Mutating a minibinder against a Bacillus subtilis fibronectin type III domain-containing protein

Target sequence: MTGTTYVLPTAGATHYSVRVSAVNEVGESPKSQPVEFTAPPDAPQNLQYHDLTSKSVKLTWDVVEGAQKYYIYRYSIKIVETTELTWSTTYLQPGKAYNFYVTAVGEGGESKQSNWIYFTAPAEEPQT

Starting binder sequence: QFPPVKATIELRPAKDPKEVHVAALFKGLPVKDADGILEFNGKIVADEPKDVFQTQDGIMVAAFTLKKDPKLKPENFTLKLTEESAKKLGLL

Here is the predicted structure of the unmutated complex.
């Protein structure tokens, strides 16, 4: 490798220790001190919604190795941090459309987005 | 009458890559719903929020969805709420 940049492929939440050395006509220099880092967790999988009513919903997702917490995004704005694998709200409006995704947060930072979910809260039935 | 609201505007990714979410972030009392308009360069570009919610940190958000356009800049948007909604939010 003769450039000054290398992009290292990484696995989620994995610790890495990386060294480099320079090579010239005299020989190879001593290796540098290791650069230590941990990759972010993998993106959460299987984000689902359940128990949808005109005003409420429950979200669930699978645990992510190395995650210390999760961020939930509503219309791409972080609304909550949680250590749980579920989140619920009673603050939907009937007939409105919603979207969510989740990220995992660990020692190495924030993951990529989960799958997105999209749903429309049902309308309320008229009372007669 | 739609008075303007002091808000920070953010452009955020939407699931559809041809769209963008426009989030207007403002201080206000938590409400389940609010009504208003979004203007870009003084012209109405949305006549109803897609969603209104509060973050865990207590920031109110009015969210809109527009088609992506490289000319869209956060500084050129204005949130205006109905007088009724502004009162419920404690902005009047």
């Amino acid at each position: 490798m003769t450039g000054t940049t290398y992009v290292l492929p990484t696995a989620g939440a994995t610790h890495y220790s990386v060294r480099v050395s320079a090579v010239n006509e005299v020989g190879e220099s001593p290796k540098s001190q290791p650069v230590e880092f941990t990759a972010p967790p993998d993106a959460p999988q299987n984000l689902q919604y359940h128990d949808l009513t005109s005003k409420s919903v429950k979200l669930t997702w699978d645990v992510v190795e190395g995650a210390q917490k999760y961020y939930i995004y509503r219309y791409s704005i972080k609304i909550v941090e949680t250590t749980e694998l579920t989140w619920s709200t009673t603050y939907l409006q009937p007939g409105k459309a919603y979207n969510f995704y989740v990220t995992a947060v660990g020692e190495g930072g924030e993951s990529k987005q989960s799958n997105w979910i999209y749903f429309t809260a049902p309308a309320e039935e008229p009372q007669t | 009458q739609f008075p303007p609201v002091k808000a920070t505007i953010e452009l955020r990714p939407a699931k559809d890559p041809k769209e963008v979410h426009v989030a207007a972030l403002f201080k206000g009392l938590p409400v389940k719903d609010a009504d208003g308009i979004l203007e870009f360069n003084g012209k109405i570009v949305a006549d109803e929020p897609k969603d209104v919610f509060q973050t865990q940190d207590g920031i109110m958000v009015a969210a809109f969805t527009l088609k992506k356009d490289p000319k869209l800049k956060p500084e050129n948007f204005t949130l205006k709420l109905t007088e009724e909604s502004a009162k419920k939010l404690g902005l009047l």

All structures and binding effects described here are inferred by computation, not measured.

Step 1. The mutation A14E replaces binder Ala14, a loop residue that just grazes target Trp116. It is predicted to destabilize the complex severely, and the starting design remains the template. No reliable binding mode emerges, so Glu14 has no contacts to interpret. A long, charged side chain may fit poorly beside the tryptophan.

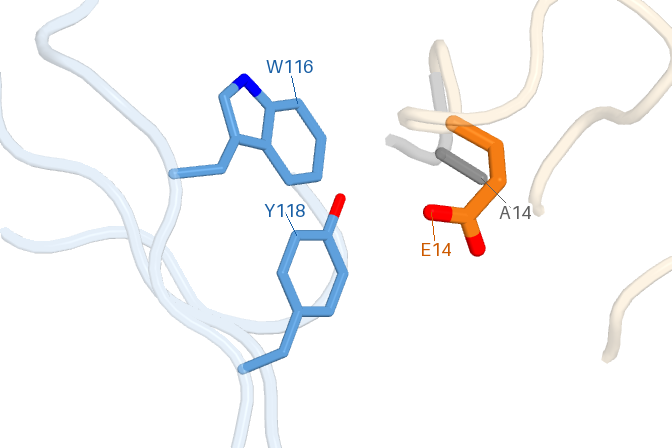
Close-up of A14E with target Trp116 and Tyr118, showing the old side chain in gray, the new one in orange and target residues in blue. The close-ups each come from a single predicted structure, whose polar contacts are dashed; only those that persist from model to model count as bonds in the text.

Step 2. Binder Asp51, on strand 5, forms a salt bridge with target Arg74 and rests against Tyr75 and Tyr98. D51S is predicted to destabilize the complex greatly and is dropped. The model cannot place this binder with confidence. Serine has no charge to pair with Arg74, which suggests that the salt bridge is an anchor.

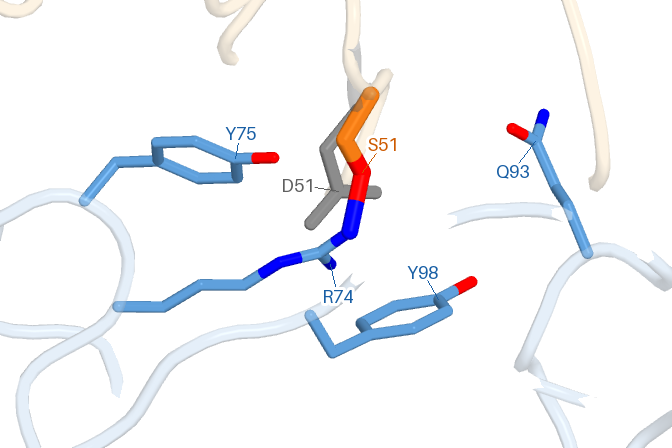
Close-up of D51S with target Arg74, Tyr75, Gln93 and Tyr98.

Step 3. V52P alters the next residue of the binder strand, Val52, which has only marginal contact with target Arg74. The complex is predicted to be destabilized, so valine stays. Pro52 makes no consistent target contact, and binder Glu48 and Pro49 lose their bonds to target Lys96. Proline lacks a backbone NH and probably distorts the strand.

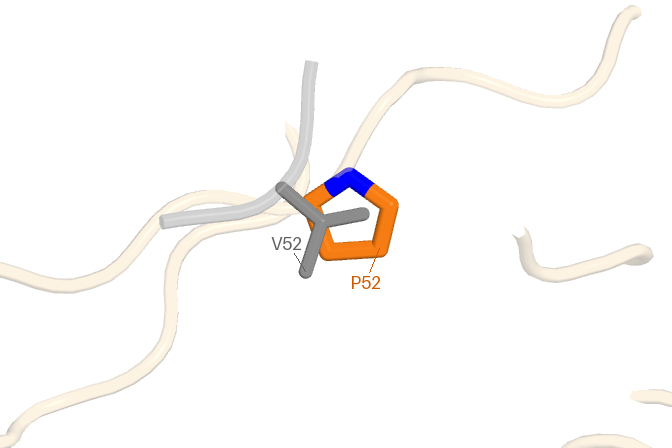
Close-up of V52P, with no target residue near enough to be drawn.

Step 4. Binder Asp33 lies in a loop against target Gln93, and D33L makes it hydrophobic. The prediction is a large destabilization, and the template is unchanged. Leu33 has no lasting target contact, and backbone hydrogen bonds disappear between binder Lys32 and target Gln93 and between binder Pro49 and target Lys96. Aspartate may help hold this loop in shape.

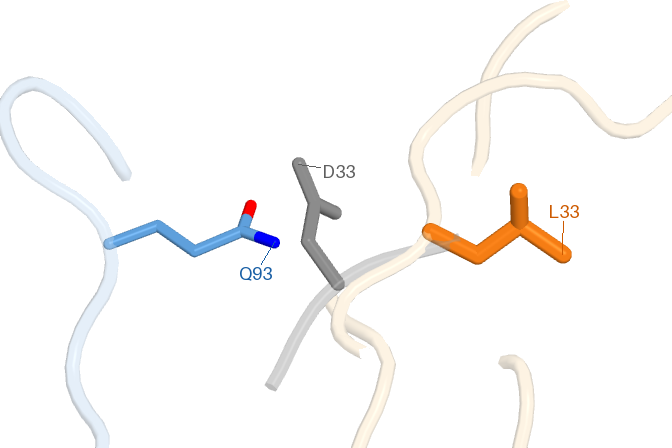
Close-up of D33L with target Gln93.

Step 5. H21F exchanges the ring of binder His21, which sits on strand 2 against target Tyr75. The mutation is predicted to stabilize the complex and enters the template. Phe21 keeps Tyr75 and also reaches target Trp116, while target Lys96 trades its bonds with binder Glu48 and Pro49 for a salt bridge with Asp51. A nonpolar ring likely suits these aromatic neighbors better than histidine does.

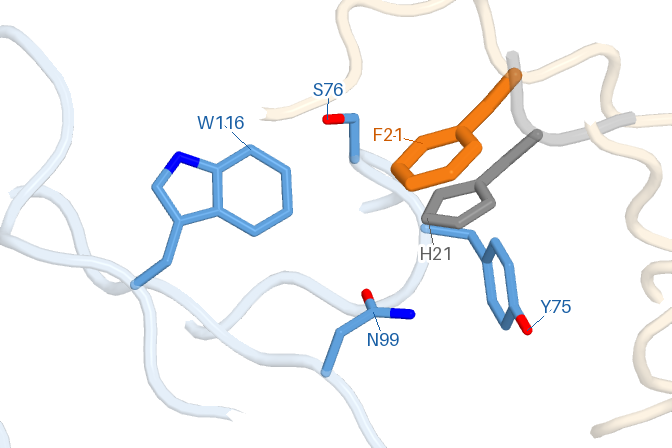
Close-up of H21F with target Tyr75, Ser76, Asn99 and Trp116.

Step 6. Q56I replaces binder Gln56, a loop residue that pairs backbone to backbone with target Ile79, touches Val80 and hydrogen bonds to the Glu81 backbone. Predicted stability is essentially unchanged, and the template keeps glutamine. Ile56 pairs with the backbone of target Lys78 instead and lies along Lys78 through Glu81. The added packing may simply offset the lost polar contact.

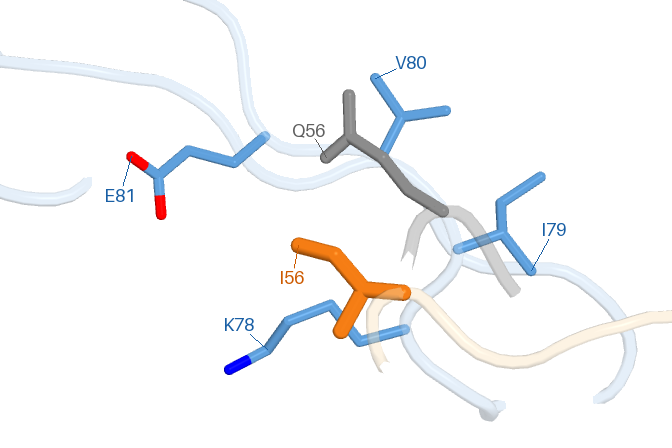
Close-up of Q56I with target Lys78, Ile79, Val80 and Glu81.

Step 7. On strand 1 of the template, binder Arg12 hydrogen bonds to the backbone of target Ser76 and leans on Ser76 and Ile77. R12T is predicted to leave the complex about as stable and is not adopted. Thr12 gives up Ile77 but still touches Ser76 and bonds to the Tyr75 backbone. A short hydrogen bond donor apparently can stand in for arginine.

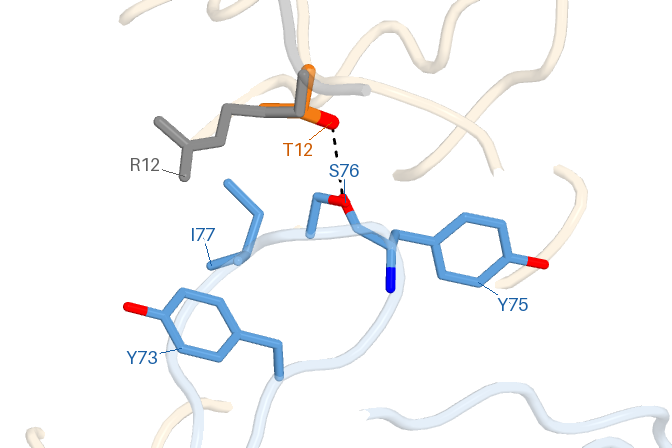
Close-up of R12T with target Tyr73, Tyr75, Ser76 and Ile77.

Step 8. K15D reverses the charge of binder Lys15, a loop residue lying against target Trp116 and Tyr118. This is predicted to stabilize the complex, and Asp15 joins Phe21 in the template. It retains both aromatic contacts and adds a hydrogen bond to Tyr118. The likely reason is that a carboxylate is a good acceptor for the tyrosine hydroxyl.

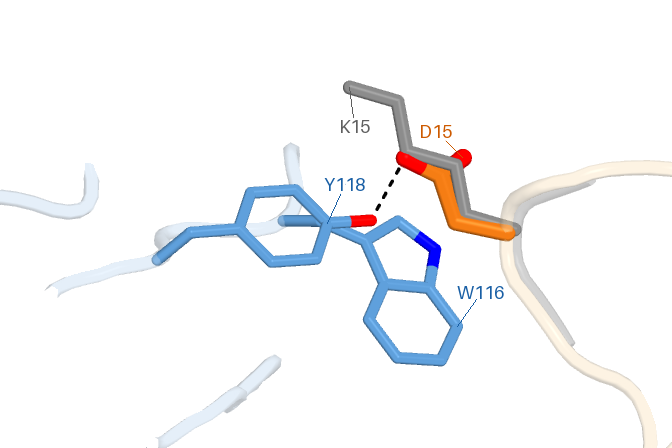
Close-up of K15D with target Trp116 and Tyr118.

Step 9. Binder Lys50, on strand 5, contacts target Tyr75, and K50E reverses its charge. The complex is predicted to be stabilized, so the mutation is carried forward. Glu50 stays against Tyr75, hydrogen bonds to it and makes a backbone hydrogen bond to target Lys96. These gains seem to outweigh the loss of the salt bridge between Lys96 and binder Asp51.

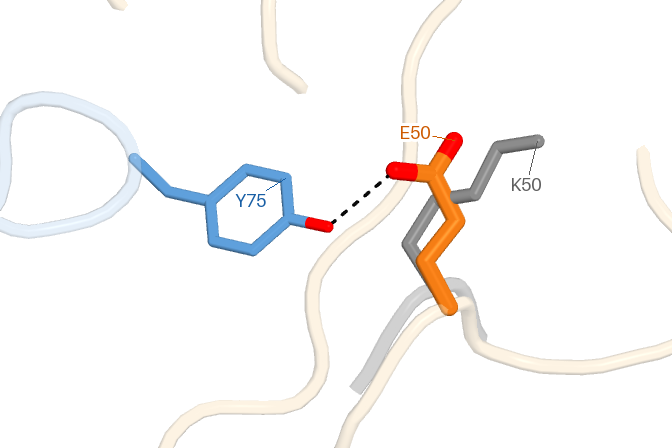
Close-up of K50E with target Tyr75.

Step 10. D15E lengthens binder Asp15, which touches target Trp116 and hydrogen bonds to Tyr118. The predicted effect is neutral, and aspartate is retained. Glu15 makes the same contacts, suggesting that the acidic group matters more than its exact reach.

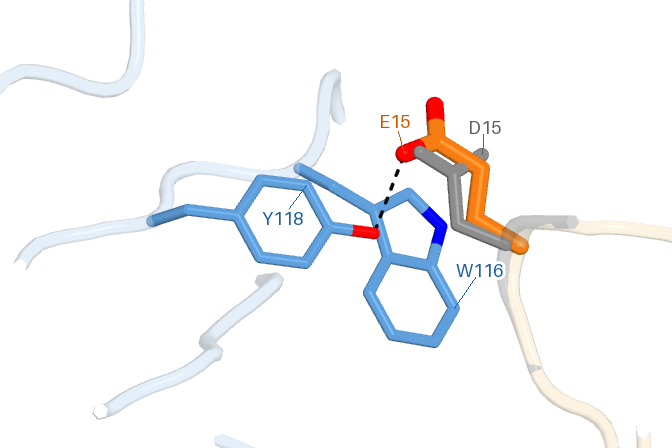
Close-up of D15E with target Trp116 and Tyr118.

Step 11. V61I adds a carbon to binder Val61, which meets target Ile77 from strand 6. Little change in stability is predicted, so the template stands. Ile61 touches the same residue and finds no new partner. Either branched hydrophobic side chain appears sufficient.

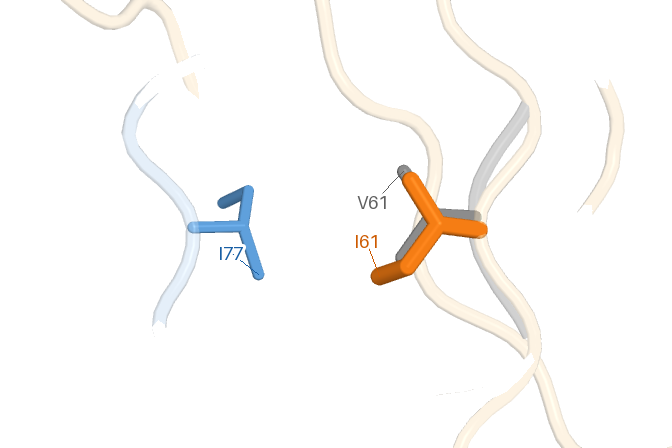
Close-up of V61I with target Ile77.

Step 12. Farther along strand 6, binder Thr65 only brushes target Tyr75. T65F is predicted to destabilize the complex sharply and is discarded. Phe65 does lie against Tyr75, but binder Phe21 loses target Trp116, Ala23 loses Ile77, and Pro13 loses its backbone hydrogen bond to Ser76. The added bulk probably pushes the binder out of its existing fit.

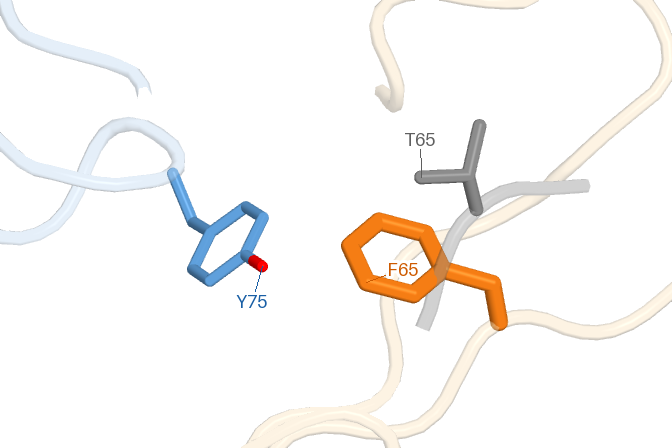
Close-up of T65F with target Tyr75.

Step 13. F21M puts a flexible chain in place of binder Phe21, whose ring contacts target Tyr75 and Trp116. A major destabilization is predicted, and phenylalanine stays. The variant has no dependable modelled arrangement on the target. Since methionine is also nonpolar, the site seems to require a flat ring as well.

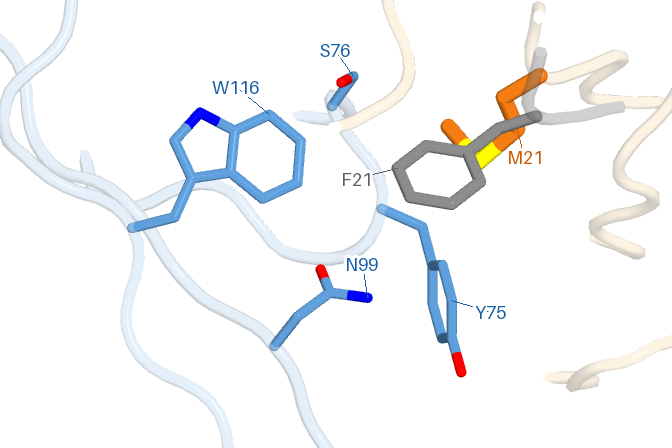
Close-up of F21M with target Tyr75, Ser76, Asn99 and Trp116.

Step 14. R12I returns to binder Arg12, which touches target Ser76 and Ile77 and bonds to the Ser76 backbone. The mutation is predicted to destabilize the complex and is set aside. Ile12 preserves the packing but loses the hydrogen bond. Together with the tolerated threonine, this suggests that bonding to the target backbone is what counts here.

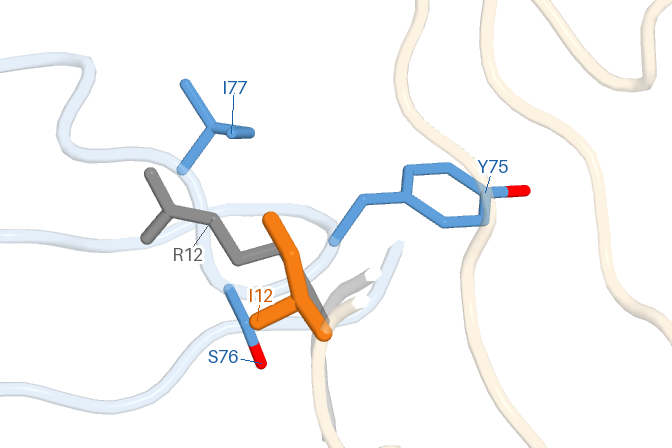
Close-up of R12I with target Tyr75, Ser76 and Ile77.

Step 15. A14P stiffens the binder loop at Ala14, at the fringe of target Trp116. The complex is predicted to be neither stabilized nor destabilized, and alanine remains. Pro14 makes only glancing contact with target Ser76 and Trp116. Given the glutamate result, this position seems to prefer compact, uncharged residues.

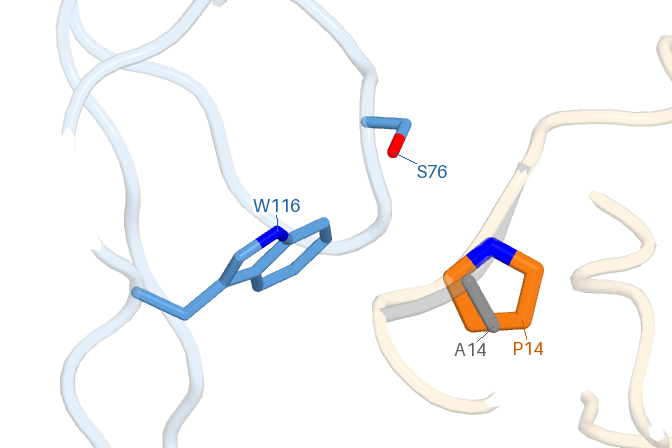
Close-up of A14P with target Ser76 and Trp116.

Step 16. T65L places leucine at binder Thr65, which is barely in reach of target Tyr75. This is predicted to destabilize the complex, so threonine is kept. Leu65 gains no steady partner, and binder Glu50 loses its hydrogen bonds to target Tyr75 and Lys96. As with phenylalanine, a larger nonpolar group appears to disturb its neighbors.

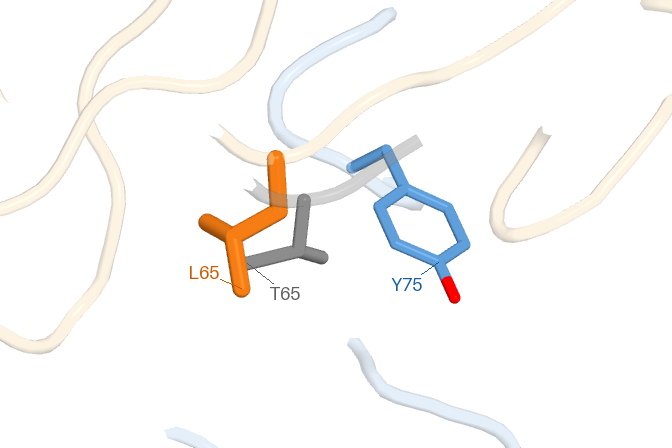
Close-up of T65L with target Tyr75.

Step 17. E50S shortens binder Glu50, which hydrogen bonds to target Tyr75 and, through the backbone, to Lys96. Destabilization is predicted, and the template keeps glutamate. Ser50 still touches Tyr75 but forms neither bond, and binder Asp51 regains its salt bridge with Lys96. This resembles the Lys50 pattern and supports a role for glutamate's hydrogen bonds.

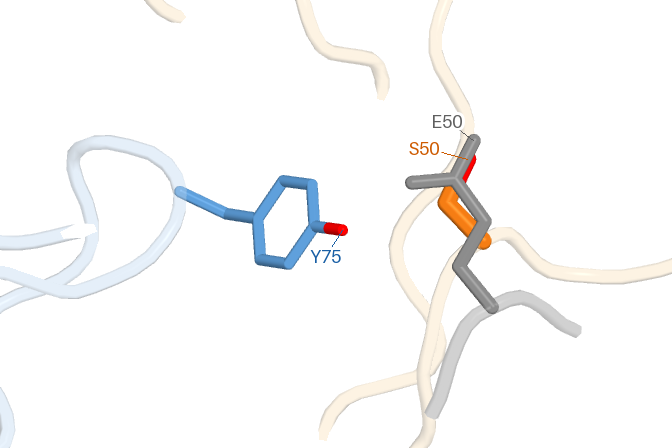
Close-up of E50S with target Tyr75.

Step 18. F21P replaces the binder ring that contacts target Tyr75 and Trp116 with proline. It is predicted to destabilize the complex strongly and is not kept. Pro21 only skims target Tyr75 and Ser76, and binder Thr55 loses target Ile79. Proline removes the aromatic surface and may also deform strand 2.

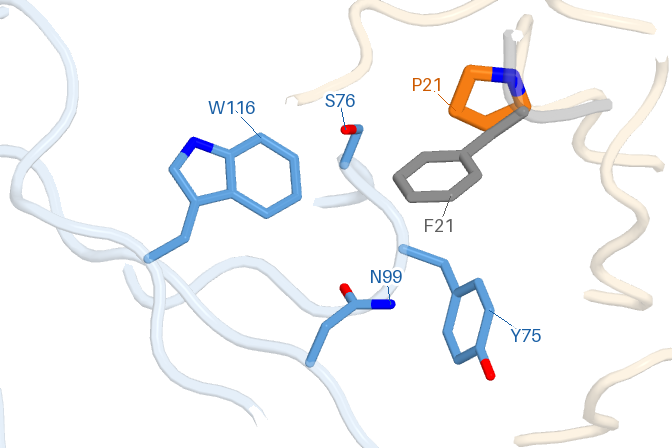
Close-up of F21P with target Tyr75, Ser76, Asn99 and Trp116.

The best design is the template from step 9, carrying H21F, K15D and K50E. Its complex is confidently modelled and is predicted to be far more stable than the starting one.

Final binder sequence: QFPPVKATIELRPADDPKEVFVAALFKGLPVKDADGILEFNGKIVADEPEDVFQTQDGIMVAAFTLKKDPKLKPENFTLKLTEESAKKLGLL

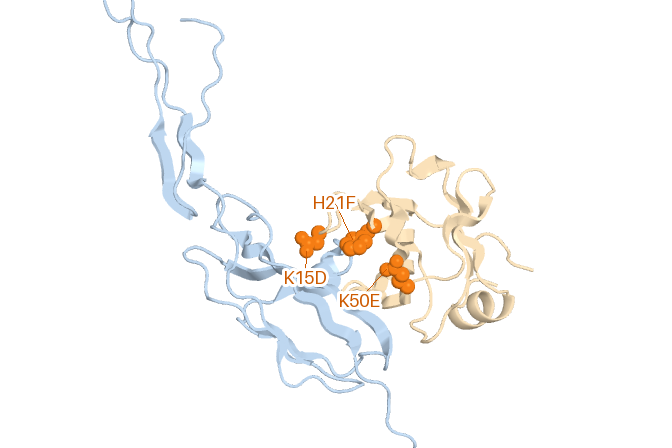
The whole final complex, with the target in pale blue, the binder in pale orange and side chains that differ from the start as orange spheres.

Against this target, the predictions favor an aromatic ring at binder position 21, preferably phenylalanine, to engage target Tyr75 and Trp116. They also favor well-placed acids: aspartate or glutamate at binder position 15 for target Tyr118, glutamate at 50 for Tyr75, and aspartate at 51 for Arg74. Binder position 12 does best with a hydrogen bond donor, such as arginine or threonine, for the target backbone at Tyr75 or Ser76.

Binder Ala23, Phe53, Thr55 and Val61 cover target Ile77 and Ile79, although only position 61 is varied here, and it accepts isoleucine. Binder position 56 pairs with the backbone of that target strand as either glutamine or isoleucine. The predictions weigh against proline at binder strand positions 21 and 52, methionine at 21, serine at 50 or 51, glutamate at 14, isoleucine at 12, leucine at 33 and bulky nonpolar residues at 65.